The target was a DUF3168 domain-containing protein from an unclassified Chelatococcus.

Target sequence: MEVTHALQAAAVAALKASPAVTALVAGRVLDRVPDKTAFPYVNLSGFQLIQDDADCIDGAEIFFDVHVWSRTVARTESADIAGAVREVLHKATLLLTDAELTELEHRDTRYMRDPDGVTNHAVVTFRALIEAL

Starting binder sequence: GLSPEEEERNEREFQAQTARFHKAMEEGDQAKARALLEEAARMDNALLKIALHIFRQQFRKKFLGQ

Predicted structure:
């Protein structure tokens, strides 16, 4: 299994296994977002594999984004969901097929409101260090 | 792979088992939570197989102080 796919599967499972995340988005943790998906929801994307075997790190570096989508007047819902996502994934120990996750850390969270004035969007970025087994 | 119907059934099964486990955890019912982990380990469900490691960590932290 390709390491990016393994990481995505594990991150999705971790978010779906969280009571805090589930209370906010139910089962709407998606890798592919169907048309007319109910708000709020979370999707993962932007997986970028970076390998640098010439440096002190043995393995691969992967960045990815967890997108939070909410439609409320206030930004409280998207902020609460983003916080729950960070609590699940920051420094999480995840089992990957044929690989070892040695570090997973939150790097950045940005909050935006879409031009429609009603859709709130958060982008929560993570960095993973992975060693192949 | 699985048909679309089998994938949907697996998702519903995963959500149901997760809800049962979290309820037992919330109620502090260690015996029931442990039984649900053992049940999940025997189920032919790819999502549960991935999530089981996470459920076990949650169990240990809550009941075993780890």
């Amino acid at each position: 299994m390709e390491v990016t796919h393994a990481l995505q599967a594990a991150a999705v499972a971790a978010l779906k296994a969280s009571p805090a995340v589930t209370a906010l988005v139910a089962g709407r943790v998606l890798d592919r977002v169907p048309d007319k998906t109910a708000f709020p929801y979370v999707n993962l994307s932007g997986f970028q594999l970076i390998q640098d075997d010439a440096d002190c790190i043995d393995g691969a570096e992967i960045f990815f984004d967890v997108h939070v989508w909410s439609r409320t007047v206030a930004r409280t819902e998207s902020a609460d969901i983003a916080g729950a996502v960070r609590e699940v994934l920051h420094k999480a120990t995840l089992l990957l097929t044929d690989a070892e996750l040695t570090e997973l850390e939150h790097r950045d969270t940005r909050y935006m409101r879409d031009p429609d004035g009603v859709t709130n969007h958060a982008v929560v970025t993570f960095r993973a260090l992975i060693e192949a087994l | 792979g699985l048909s679309p119907e089998e994938e949907e059934r697996n998702e519903r099964e995963f959500q149901a088992q997760t809800a049962r486990f979290h309820k037992a955890m919330e109620e502090g019912d260690q015996a029931k939570a442990r039984a649900l982990l053992e049940e999940a380990a025997r189920m032919d469900n790819a999502l549960l197989k991935i999530a089981l490691h996470i459920f076990r960590q949650q169990f240990r932290k809550k009941f075993l102080g780890q």

All structures and binding outcomes are computed predictions, untested by experiment.

## Mutant 1

The takeaway for L47V with H53Y was that predicted binding improved. The starting binder had no reliable placement, whereas the mutant docked through its third helix. Tyr53 lay against the target's Thr93–Leu95 loop, and Val47 grazed target Ala13. The larger ring plausibly suited this leucine-rich patch, although the two substitutions were not separated here. This became the working design.

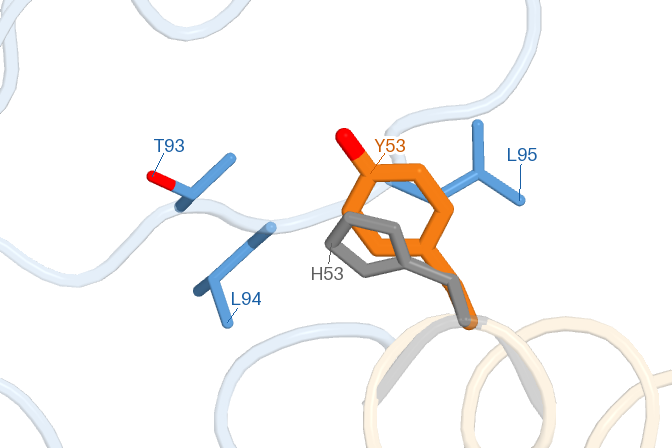
H53Y beside target Thr93, Leu94 and Leu95, with the old side chain gray, the new one orange and target residues blue. Each close-up shows one of several predicted models, with close polar atoms joined by dashes; the text follows the consensus of the predictions, so the two can differ.

## Mutant 2

The L2P, Q30E, I50T, I54Y variant was predicted to bind better than the working design. Ile54 had rested on target Ala14; Tyr54 spanned Ala13, Ala14, Ala17 and Leu94 and hydrogen-bonded to the Leu95 backbone. Alanines leave room for a broad ring, which may have helped. Thr50 kept Ile50's contact with target Ala13 but gave up Ala9 and Ala10. Positions 2 and 30 made no lasting contact before or after. All four substitutions were carried forward.

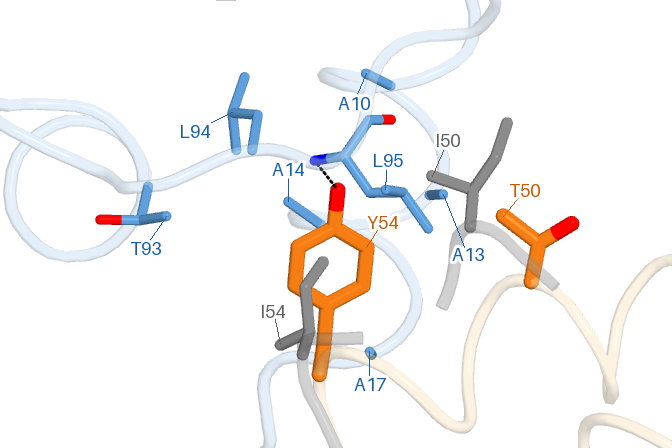
I54Y and I50T with target Ala10, Ala13, Ala14, Ala17 and Thr93–Leu95.

## Mutant 3

When Y54K was applied, predicted binding fell sharply. The binder could no longer be placed reliably. Tyr54 had bridged the target's helix and loop, and a flexible, charged lysine was probably a poor substitute on this nonpolar surface. Tyrosine was retained.

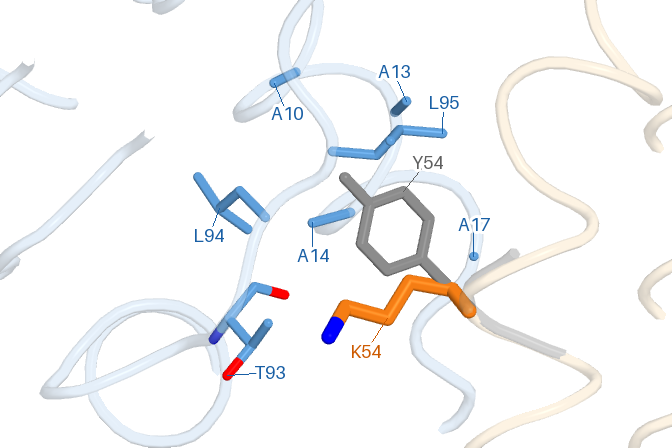
Y54K overlaid on the earlier pose, near target Ala13, Ala14, Ala17, Leu94 and Leu95.

## Mutant 4

For H22F with Y54V, modelled binding deteriorated greatly. No dependable docking remained. His22, in the binder's first helix, had contacted target Pro19 and hydrogen-bonded to the Ala17 backbone. Neither new side chain could form hydrogen bonds, and valine had less reach than tyrosine, so either substitution could have been responsible. Both were discarded.

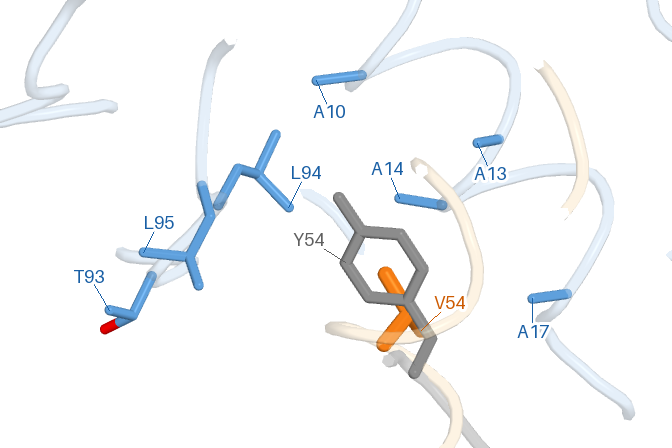
Y54V with target Ala13, Ala14, Ala17, Leu94 and Leu95.

## Mutant 5

The F14P, Q15S, Y53H, Y54R variant scored as a far weaker predicted binder than the working design. Its position on the target became uncertain. It gave up both tyrosines, along with Phe14, which had leaned on target Lys16, and Gln15, which had brushed Gly27. Proline may also have disrupted the binder's first helix. None was kept.

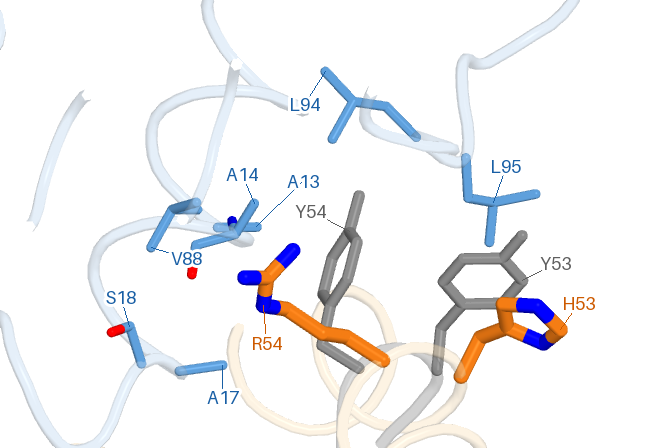
Y54R and Y53H overlaid on the earlier pose, near target Ala13, Ala14, Ala17, Leu94 and Leu95.

## Mutant 6

With Q15M, H22R, A51N and Q58G applied, expected binding dropped steeply. No well-defined complex emerged. Binder His22 and Gln58 had both hydrogen-bonded to the target's Ala17 backbone, and Ala51 had sat lightly against the same residue. Disturbing this cluster could explain the loss, but no single substitution could be blamed. The working design stood.

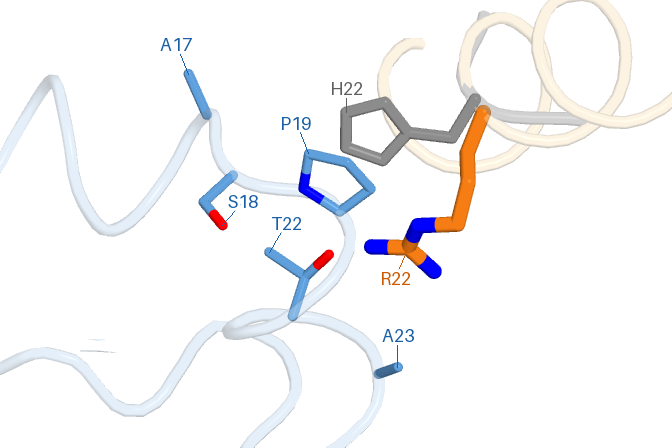
H22R overlaid on the earlier pose, near target Ala17, Ser18, Pro19 and Thr22.

## Mutant 7

The result for F14L with F55G was a large decline in predicted binding. The docking became unreliable. Binder Phe14 and Phe55 had covered target Lys16 and Ala17, respectively. Leucine offered no flat aromatic face, while glycine removed a side chain and may have loosened the third helix. Both phenylalanines stayed.

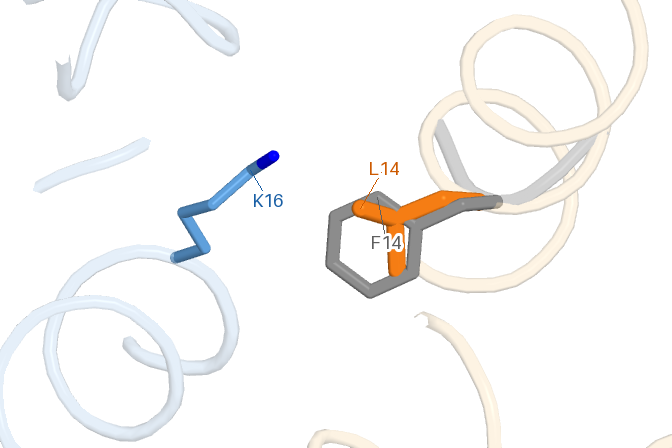
F14L overlaid on the earlier pose, beside target Lys16.

## Mutant 8

Against the target, the E11L, Q15M, Y53A, Y54V variant was computed to perform far worse than the working design. It had no convincing binding mode. Leucine could not reproduce the salt bridge from binder Glu11 to target Lys16, and shrinking both tyrosines probably left the patch around Leu94 and Leu95 poorly covered. The set was dropped.

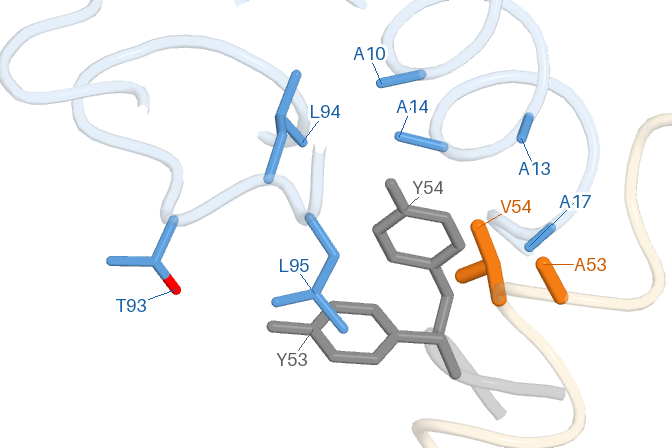
Y54V and Y53A with target Ala13, Ala14, Ala17 and Thr93–Leu95.

## Mutant 9

When Y53H and Q58L were introduced, predicted binding went down markedly. Placement was again uncertain. Histidine offered target Leu95 a smaller, more polar ring, and leucine lacked the amide with which Gln58 had bonded to the target's Ala17 backbone. Either change may have contributed, and neither was adopted.

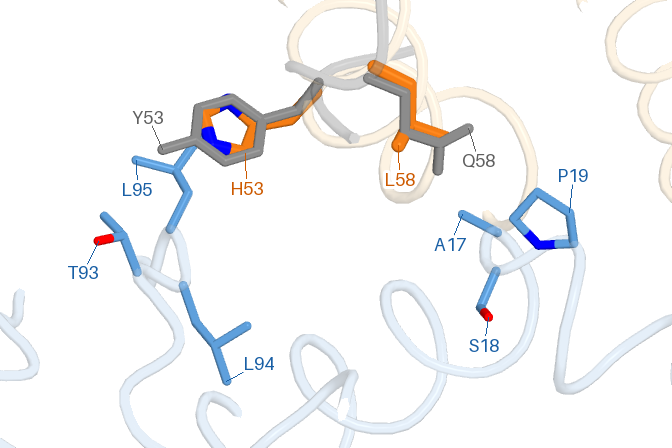
Y53H and Q58L with target Ala17–Pro19 and Thr93–Leu95.

## Mutant 10

For Q15R, V47I, Y54M and F55H together, computed binding deteriorated severely. No trustworthy arrangement was found. Binder Gln15 and Val47 had made only glancing contacts, with target Gly27 and Lys16. The likelier causes were the loss of Tyr54's ring and hydroxyl and the more polar replacement for Phe55 over target Ala17. The working design was unchanged.

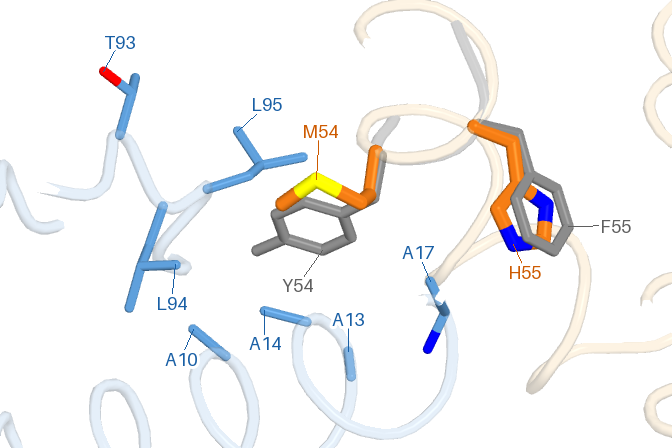
Y54M and F55H overlaid on the earlier pose, near target Ala13, Ala14, Ala17, Leu94 and Leu95.

## Mutant 11

The E11L, Y53L variant was predicted to bind much less well than the working design. It could not be docked with confidence. The charged partner for target Lys16 was gone, as was the aromatic ring against Leu95. Nonpolar character alone apparently did not suffice at one or both positions, and the pair was rejected.

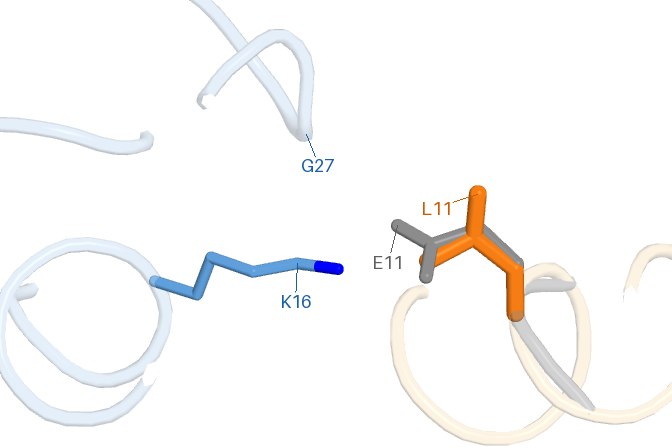
E11L overlaid on the earlier pose, near target Lys16 and Gly27.

## Mutant 12

When Q17W was applied, predicted binding rose substantially. Neither glutamine nor tryptophan at this first-helix position made persistent contact with the target, and elsewhere binder Tyr54 lost its packing against target Ala17. The contacts therefore did not explain the gain; an effect on the binder's own fold was possible but unproven. This became the working design.

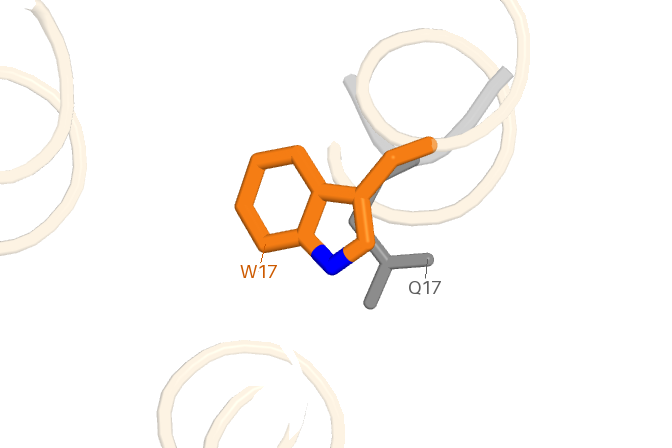
Q17W, with no target residue close enough to be drawn.

## Mutant 13

The takeaway for T50I was a large loss of predicted binding. Thr50 had only skimmed target Ala9 and Ala13, whereas the restored isoleucine pressed against Ala13. Closer packing thus brought no benefit, and the contacts gave no clear reason. Isoleucine had been compatible with docking in mutant 1, so its cost may have depended on the surrounding residues. Threonine was retained.

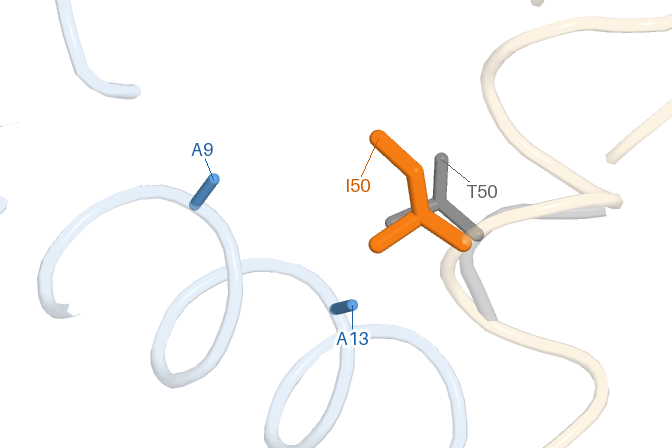
T50I beside target Ala9 and Ala13.

## Mutant 14

The F14L, Y53R, F55M, Q57E variant fared far worse in prediction than the working design. It lacked a credible docked structure. The aromatic rings facing target Lys16, Leu95 and Ala17 were all replaced. Binder Gln57 had also hydrogen-bonded to the target's Thr93 backbone, and glutamate could not act as a donor in its place. These effects were inseparable, and none of the substitutions was kept.

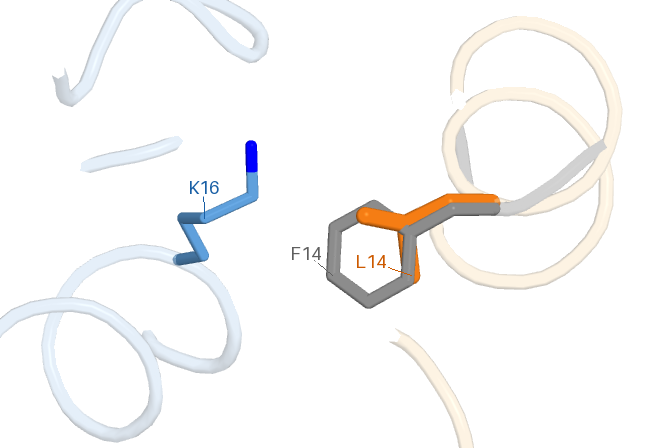
F14L overlaid on the earlier pose, next to target Lys16.

## Mutant 15

With F14Q alone, expected binding fell considerably. Gln14 made only marginal contact with target Lys16, where Phe14 had packed. New contacts appeared but did not compensate: binder His22 hydrogen-bonded to target Thr22, Val47 packed against Lys16, and Ala51 met Ala13. A flat ring probably suited the lysine's long hydrocarbon stem, consistent with the poor results of the mutants carrying leucine or proline here. Phe14 stayed.

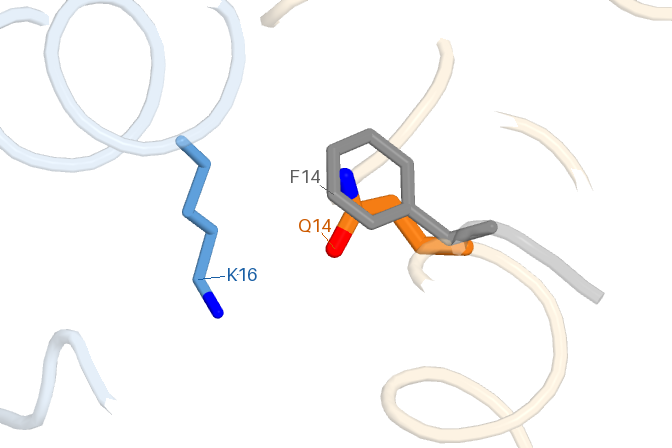
F14Q beside target Lys16.

## Mutant 16

For Y53H alone, predicted binding deteriorated greatly. His53 still lay against target Leu95, so the contact survived, but a smaller, more polar ring presumably covered it less well. This isolated reversal supported a role for Tyr53 in the first mutant's gain, and tyrosine was kept.

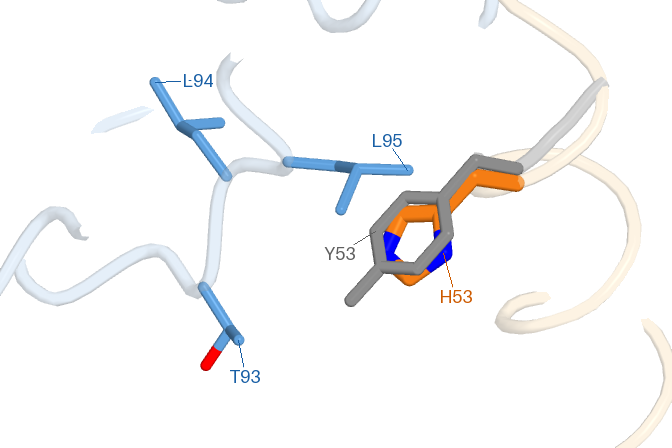
Y53H with target Thr93, Leu94 and Leu95.

## Resulting design and target preferences

Mutant 12 was the best overall, with a confidently modelled interface and far better predicted binding than the start. It carried L2P, Q17W, Q30E, L47V, I50T, H53Y and I54Y.

Final binder sequence: GPSPEEEERNEREFQAWTARFHKAMEEGDEAKARALLEEAARMDNAVLKTALYYFRQQFRKKFLGQ

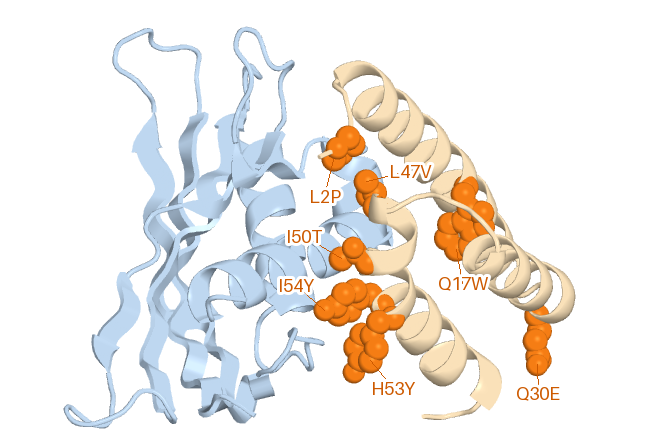
The final complex, with the target pale blue, the binder pale orange and side chains that differ from the start as orange spheres.

The predictions favored aromatic side chains over the target's alanine-rich helix and neighboring loop: binder Tyr53 on Leu95, Tyr54 across Ala13, Ala14 and Leu94 with a hydrogen bond to the Leu95 backbone, and Phe14 against Lys16. Single substitutions supported each of these, as well as threonine over isoleucine at position 50 and tryptophan at position 17, away from the interface.

The other interface residues were changed only in combination, so their individual importance was less certain. Binder Phe55 covered target Ala17, and acidic Glu11 paired with Lys16. Polar side chains engaged the target backbone, with His22 and Gln58 bonding to Ala17 and Gln57 to Thr93; His22 also rested on Pro19 and Thr22.

The predictions argued against replacing the interface aromatics with smaller, aliphatic or charged residues, against removing these polar partners, and against assuming that extra contacts mean a better design.